# Substitutions in a minibinder against sortase

The target is sortase.

Target sequence: MTESGCLIRPLAPSDQIPVMDIFNYYVENGFAAYPERPFPYEFYERMLAGTQGYPTAALESPQDGVIGFGFIKPYHPMPAFRQTAEISYFIRAEYTRLGLGNQMLNYLIAEGARIGITNILAQICSLNEPSLKFHQTHGFQECGRFLGVGQKKQTRFDVVWMQRRIA

Starting binder: METLDKIIRFFRERREAGRPPPMRRENFRYAFRELADAAYAAGDAEALRALWRYRRRFGREVRETGRDAEDIFLEVLEDLAAELRRR

All structures and binding outcomes here are computed predictions, not measurements.

## 1. Asp37Asn

The binder with Asp37Asn is predicted to be a much weaker hit than the reference, which at this point is the starting design. Asp37, on the binder's second helix, hydrogen-bonds to Ser14 in a target loop, and the mutant has no reliable docked position. Asparagine is nearly the same size and can still hydrogen-bond, so the missing negative charge is the likely problem.

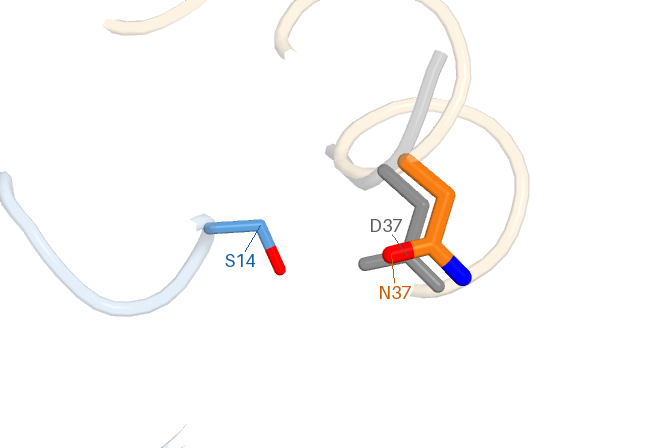
Asp37Asn overlaid on the earlier design's pose near Ser14, with the old side chain gray, the new one orange and target residues blue. Throughout, dashed lines are the polar contacts of just the one model drawn; only those that persist from model to model count as bonds in the text.

## 2. Arg49Lys

With Arg49Lys, predicted binding comes out about equal to the reference. Arg49, on the third helix, lies against the target's Ile17 and Tyr41, and lysine keeps both contacts, suggesting that a long, basic side chain is enough. Elsewhere, the binder's Phe58 reaches the target's Gln63, while binder Arg25 loses that residue and binder Trp52 loses target Gly65 and Val66. With no net gain, the reference keeps arginine.

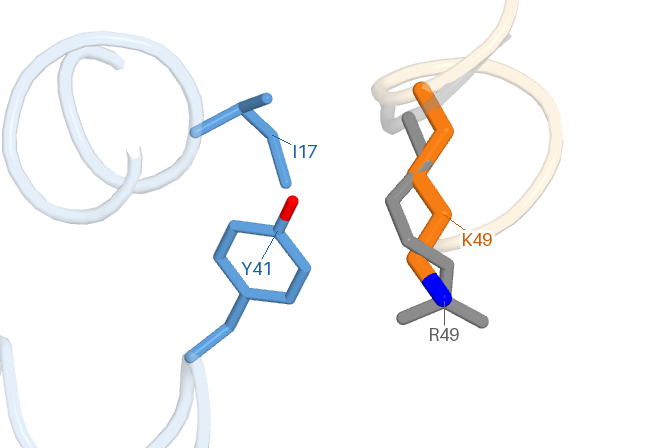
Arg49Lys beside the target's Ile17 and Tyr41.

## 3. Tyr40Val

If the binder takes on Tyr40Val, its engagement with the target is expected to be impaired. Tyr40, on the second helix, covers the target's Pro13 and Ser14 and hydrogen-bonds to its Glu45. The mutant cannot be placed with confidence. Valine is probably too short to cover this loop, and it has no hydroxyl to offer.

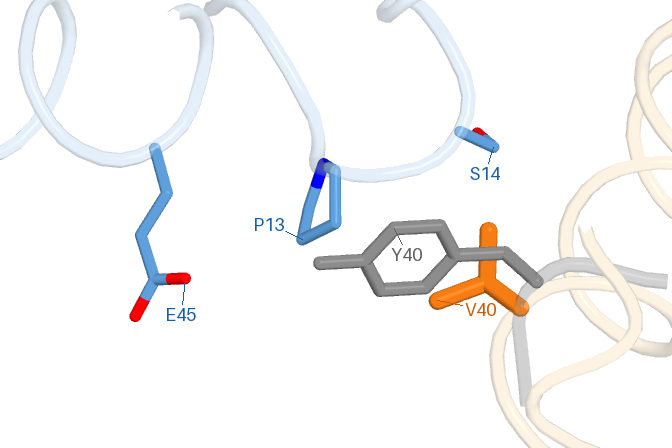
Tyr40Val with the target's Pro13, Ser14 and Glu45.

## 4. Tyr40Arg

For Tyr40Arg, predicted binding to the target is far lower, and again the pose is uncertain. Arginine has the reach that valine lacks and could in principle pair with the target's Glu45, so length alone seems insufficient. A flexible, charged chain is presumably a poor replacement for an aromatic face against the target's Pro13.

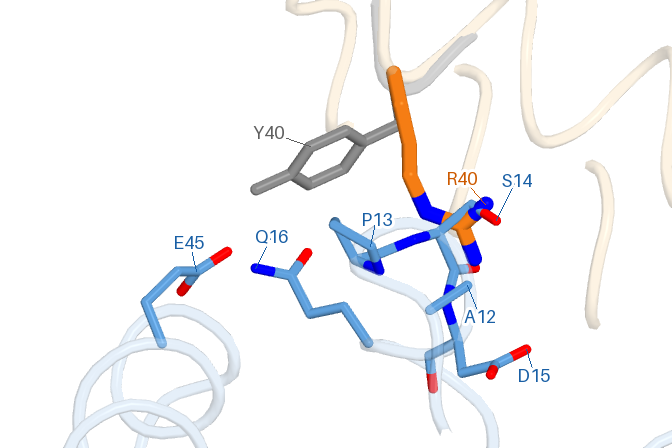
Tyr40Arg overlaid on the earlier design's pose, near target residues Ala12 to Gln16 and Glu45.

## 5. Asp37Phe

The binder with Asp37Phe is modelled as a much weaker hit than the reference. A phenyl ring cannot make the hydrogen bond to the target's Ser14, and no dependable pose emerges. Its bulk may add to the trouble, but what it shares with asparagine is the absence of a carboxylate.

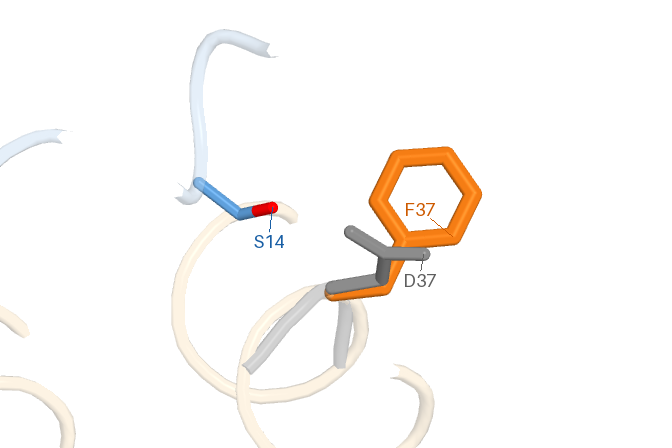
Asp37Phe overlaid on the earlier design's pose beside the target's Ser14.

## 6. Arg49Ser

With Arg49Ser, computed binding comes out weaker than for the reference, and the docking is unresolved. Arginine and lysine both reach the target's Ile17 and Tyr41 with long side chains, and serine is probably too short to do so. It also removes the positive charge, so length and charge cannot be separated here.

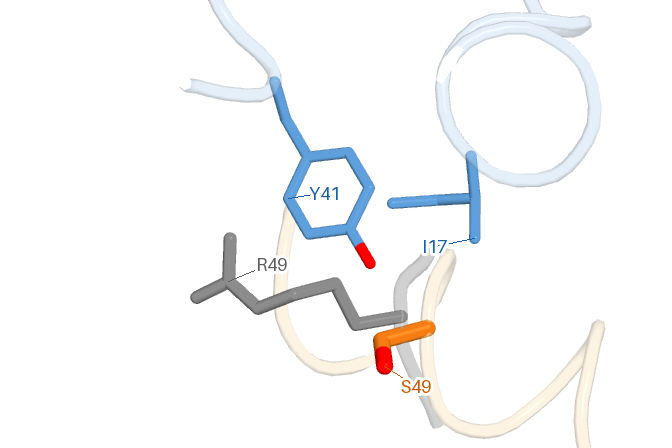
Arg49Ser with the target's Ile17 and Tyr41.

## 7. Arg55Ile

If the binder takes on Arg55Ile, its predicted engagement with the target is severely impaired. From the third helix, Arg55 hydrogen-bonds to the backbone of the target's Ser61, Pro62 and Gln63 and rests against Asp64. A guanidinium group is well suited to gathering the carbonyl oxygens of such a turn. Isoleucine has no side-chain donors, which may be why the mutant finds no convincing pose.

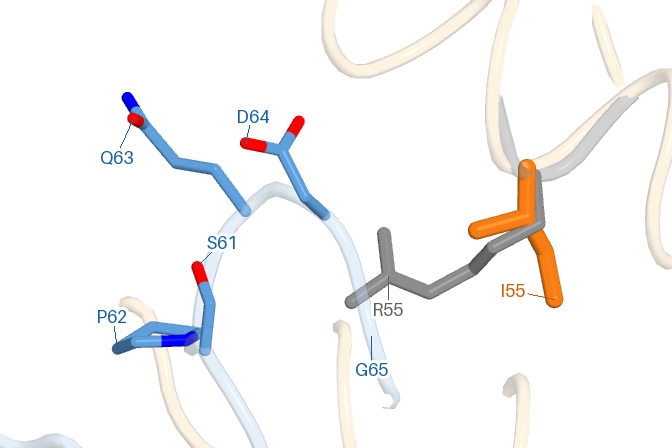
Arg55Ile overlaid on the earlier design's pose, by target residues Ser61 to Gly65.

## 8. Trp52Phe

For Trp52Phe, modelled binding to the target is far lower. Trp52, on the third helix, spans Ile17 and Pro18 in a target helix and Gly65 and Val66 in a target strand. With phenylalanine, the binder's placement becomes uncertain. Aromatic character alone appears insufficient: the smaller ring probably cannot fill this space, and it also lacks the indole NH.

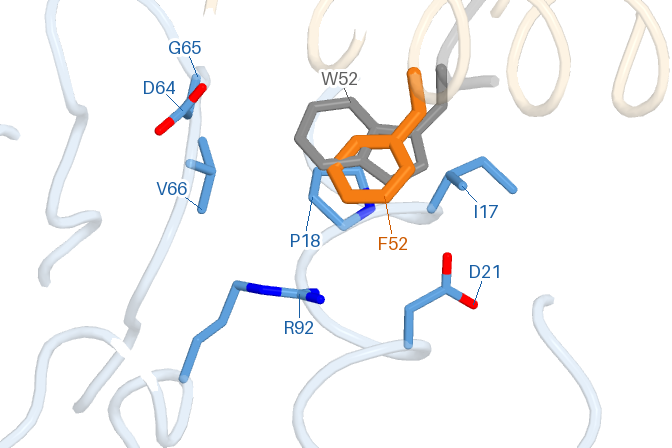
Trp52Phe among the target's Ile17, Pro18, Asp21, Gly65 and Val66.

## 9. Arg29Met

The binder with Arg29Met is predicted to be a much stronger hit than the reference. Arg29, on the second helix, lies against the target's Glu60 and Pro62, without a salt bridge to the glutamate. Methionine keeps both contacts and adds the target's Leu7. The site seems to reward a flexible, nonpolar chain, which can cover leucine and proline without the cost of partly burying a charge. This mutant becomes the reference.

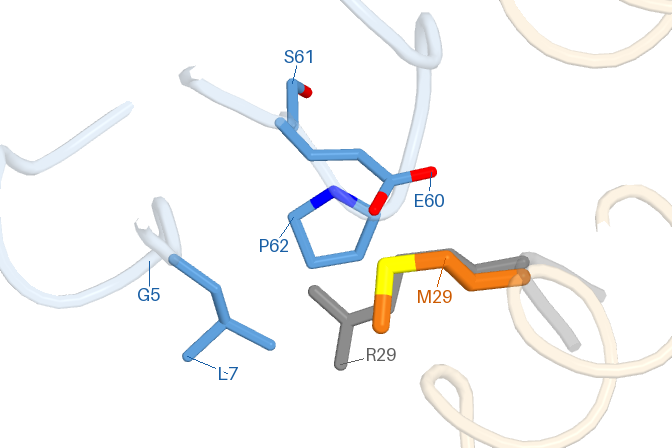
Arg29Met with the target's Leu7, Glu60 and Pro62.

## 10. Arg25Leu

With Arg25Leu, predicted binding comes out stronger than for the reference. Arg25, a turn along the helix from Met29, touches the target's Gln63 in the current model. Leucine only grazes that residue and the neighbouring Pro62, but the binder's Val62 now meets Gln63. The benefit may therefore be indirect, with leucine letting the third helix settle against this loop. The new reference carries both Arg29Met and Arg25Leu.

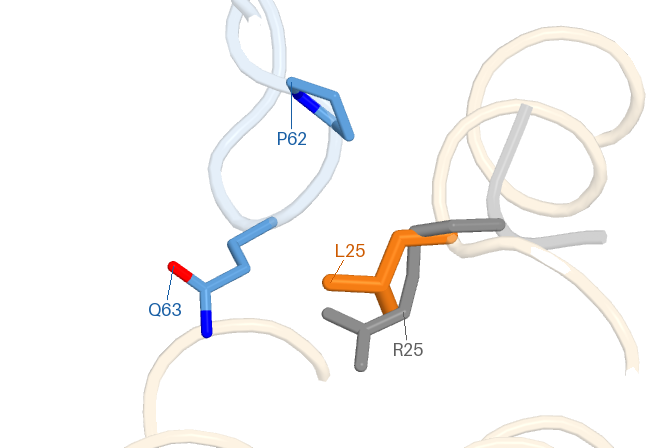
Arg25Leu near the target's Pro62 and Gln63.

## 11. Asp37Glu

If the binder takes on Asp37Glu, its engagement with the target will likely be preserved, according to the model. The longer glutamate gives up the hydrogen bond to the target's Ser14 and only brushes that residue. Set beside asparagine and phenylalanine, which were tested in the starting design, this suggests that negative charge matters more than that particular bond. The contacts do not show why. The reference keeps aspartate.

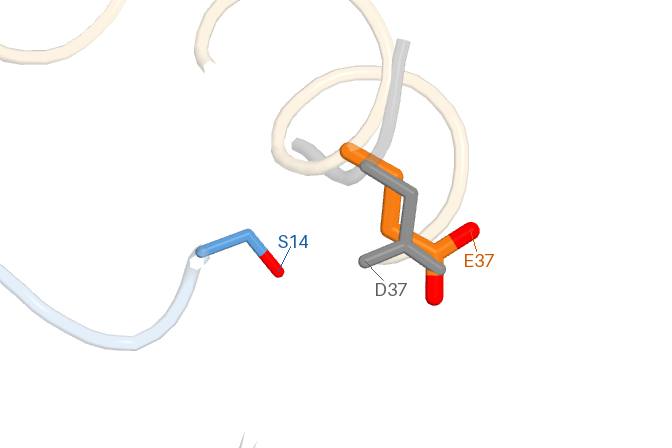
Asp37Glu beside the target's Ser14.

## 12. Arg33Tyr

For Arg33Tyr, computed binding to the target is far lower. Arg33, on the second helix, sits against the target's Arg9, an apparently awkward meeting of like charges, but in the current reference it also forms a salt bridge with the target's Glu60. Tyrosine keeps the Arg9 contact and reaches the target's Ala12, while losing Glu60 altogether. The salt bridge seems to be worth more than relief from the repulsion.

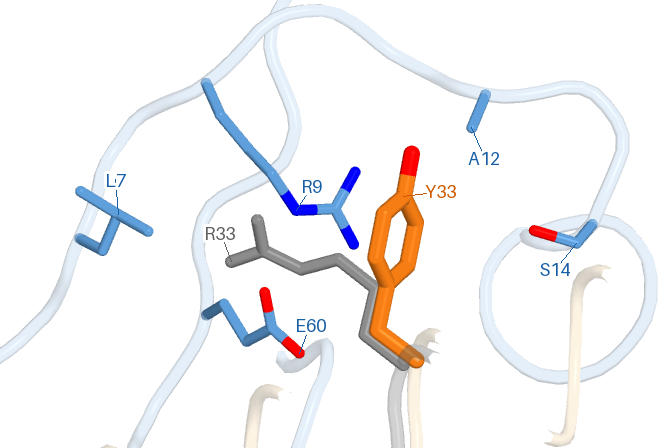
Arg33Tyr with the target's Arg9, Ala12 and Glu60.

## 13. Arg55Leu

The binder with Arg55Leu is expected to be a much weaker hit than the reference, and its docking is unreliable. Leucine suits a helix better than isoleucine does, yet it is equally unable to hydrogen-bond to the target backbone from Ser61 to Gln63. Similar results in different backgrounds point to the loss of arginine's polar head as the cause.

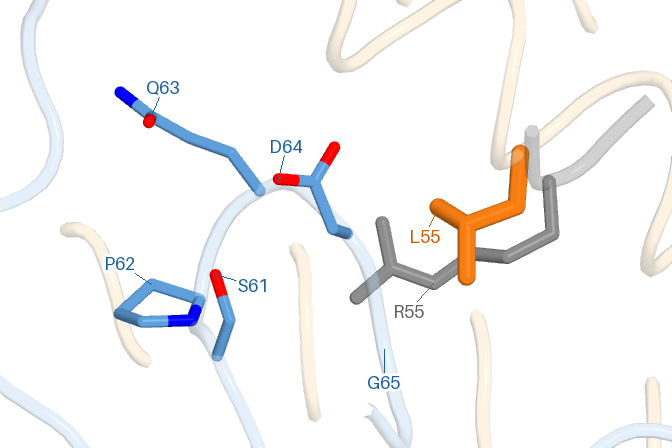
Arg55Leu with target residues Ser61 to Gly65.

## 14. Tyr40Leu

With Tyr40Leu, modelled binding comes out weaker than for the reference. In this background Tyr40 contacts the target's Pro13 and Ser14 without the earlier bond to Glu45, and leucine touches the same residues. The contacts alone therefore do not explain the drop. Since valine and arginine also fall short, a broad, flat ring probably fits this loop best.

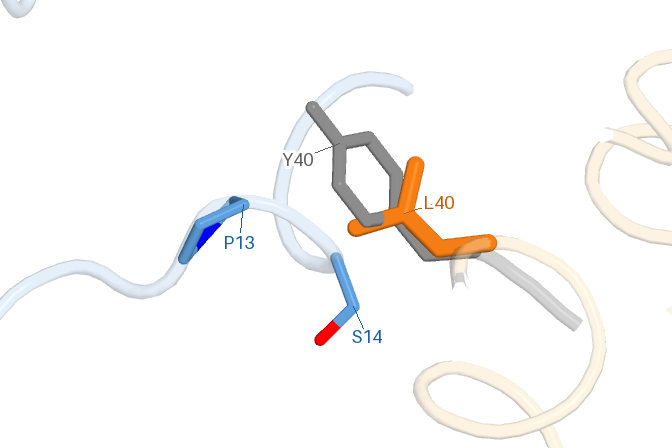
Tyr40Leu against the target's Pro13 and Ser14.

## 15. Leu25His

If the binder takes on Leu25His, its engagement with the target is predicted to be impaired. Histidine, like leucine, makes only glancing contact with the target's Pro62 and Gln63, but the binder's Val62 no longer meets Gln63. That contact appears with leucine and is absent with both arginine and histidine, which supports an indirect role for position 25.

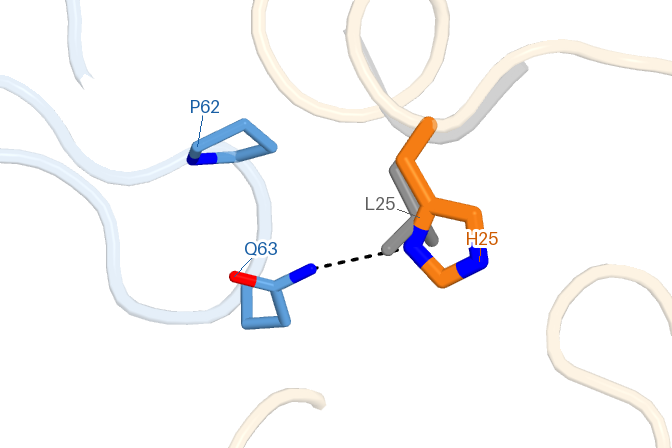
Leu25His near the target's Pro62 and Gln63.

## 16. Tyr30Phe

For Tyr30Phe, predicted binding to the target is steady. Neither ring makes a persistent target contact from this position on the second helix, so the hydroxyl appears dispensable. The binder's Trp52 loses a hydrogen bond that it makes to the target's Asp21 in the reference, with no evident cost. The substitution is not carried forward.

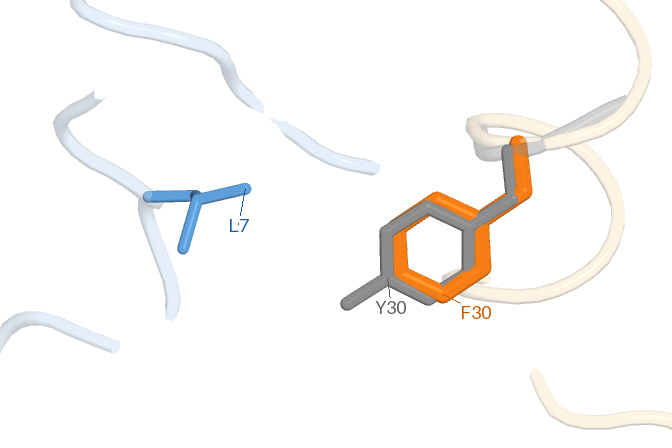
Tyr30Phe with the target's Leu7.

## The final design

The best design is the mutant from step 10, carrying Arg29Met and Arg25Leu. It is predicted to bind far better than the starting design, with a confidently modelled interface.

Final binder: METLDKIIRFFRERREAGRPPPMRLENFMYAFRELADAAYAAGDAEALRALWRYRRRFGREVRETGRDAEDIFLEVLEDLAAELRRR

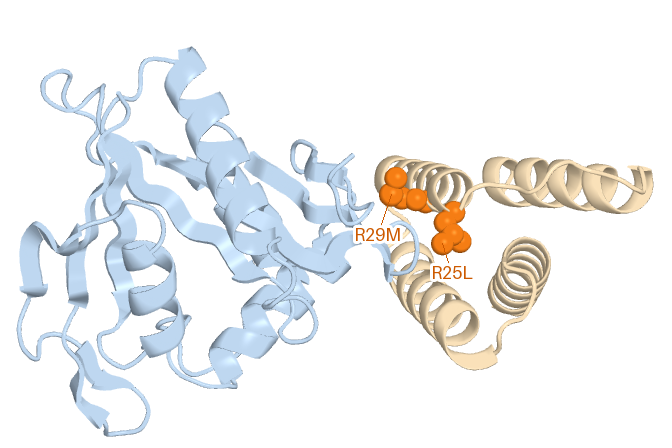
The whole final complex, with the target pale blue, the binder pale orange and the side chains that differ from the start as orange spheres.

## What this target wants

On the binder's third helix, the predictions favor tryptophan at 52 against the target's Ile17 and Pro18, and arginine at 55 to hydrogen-bond to the target backbone from Ser61 to Gln63. Position 49 does best with a long arginine or lysine across the target's Ile17 and Tyr41. Binder Leu48 against target Ile17, and the salt bridge from binder Arg63 to target Asp64, persist from start to finish but are untested.

On the second helix, the predictions favor methionine at 29 over the target's Glu60 and Pro62, and leucine at 25 at the edge of the same loop. They also favor arginine at 33 to pair with the target's Glu60, an acidic residue at 37 by its Ser14, and tyrosine at 40 over its Pro13.

The changes to avoid, by these predictions, are neutralizing position 37, shrinking 52, cutting 49 down to serine, putting histidine at 25, and replacing the ring at 40 with an aliphatic or basic chain. Arginines need judging individually: those at 25 and 29 are better replaced by nonpolar residues, whereas those making a salt bridge or backbone hydrogen bonds, at 33 and 55, are best kept.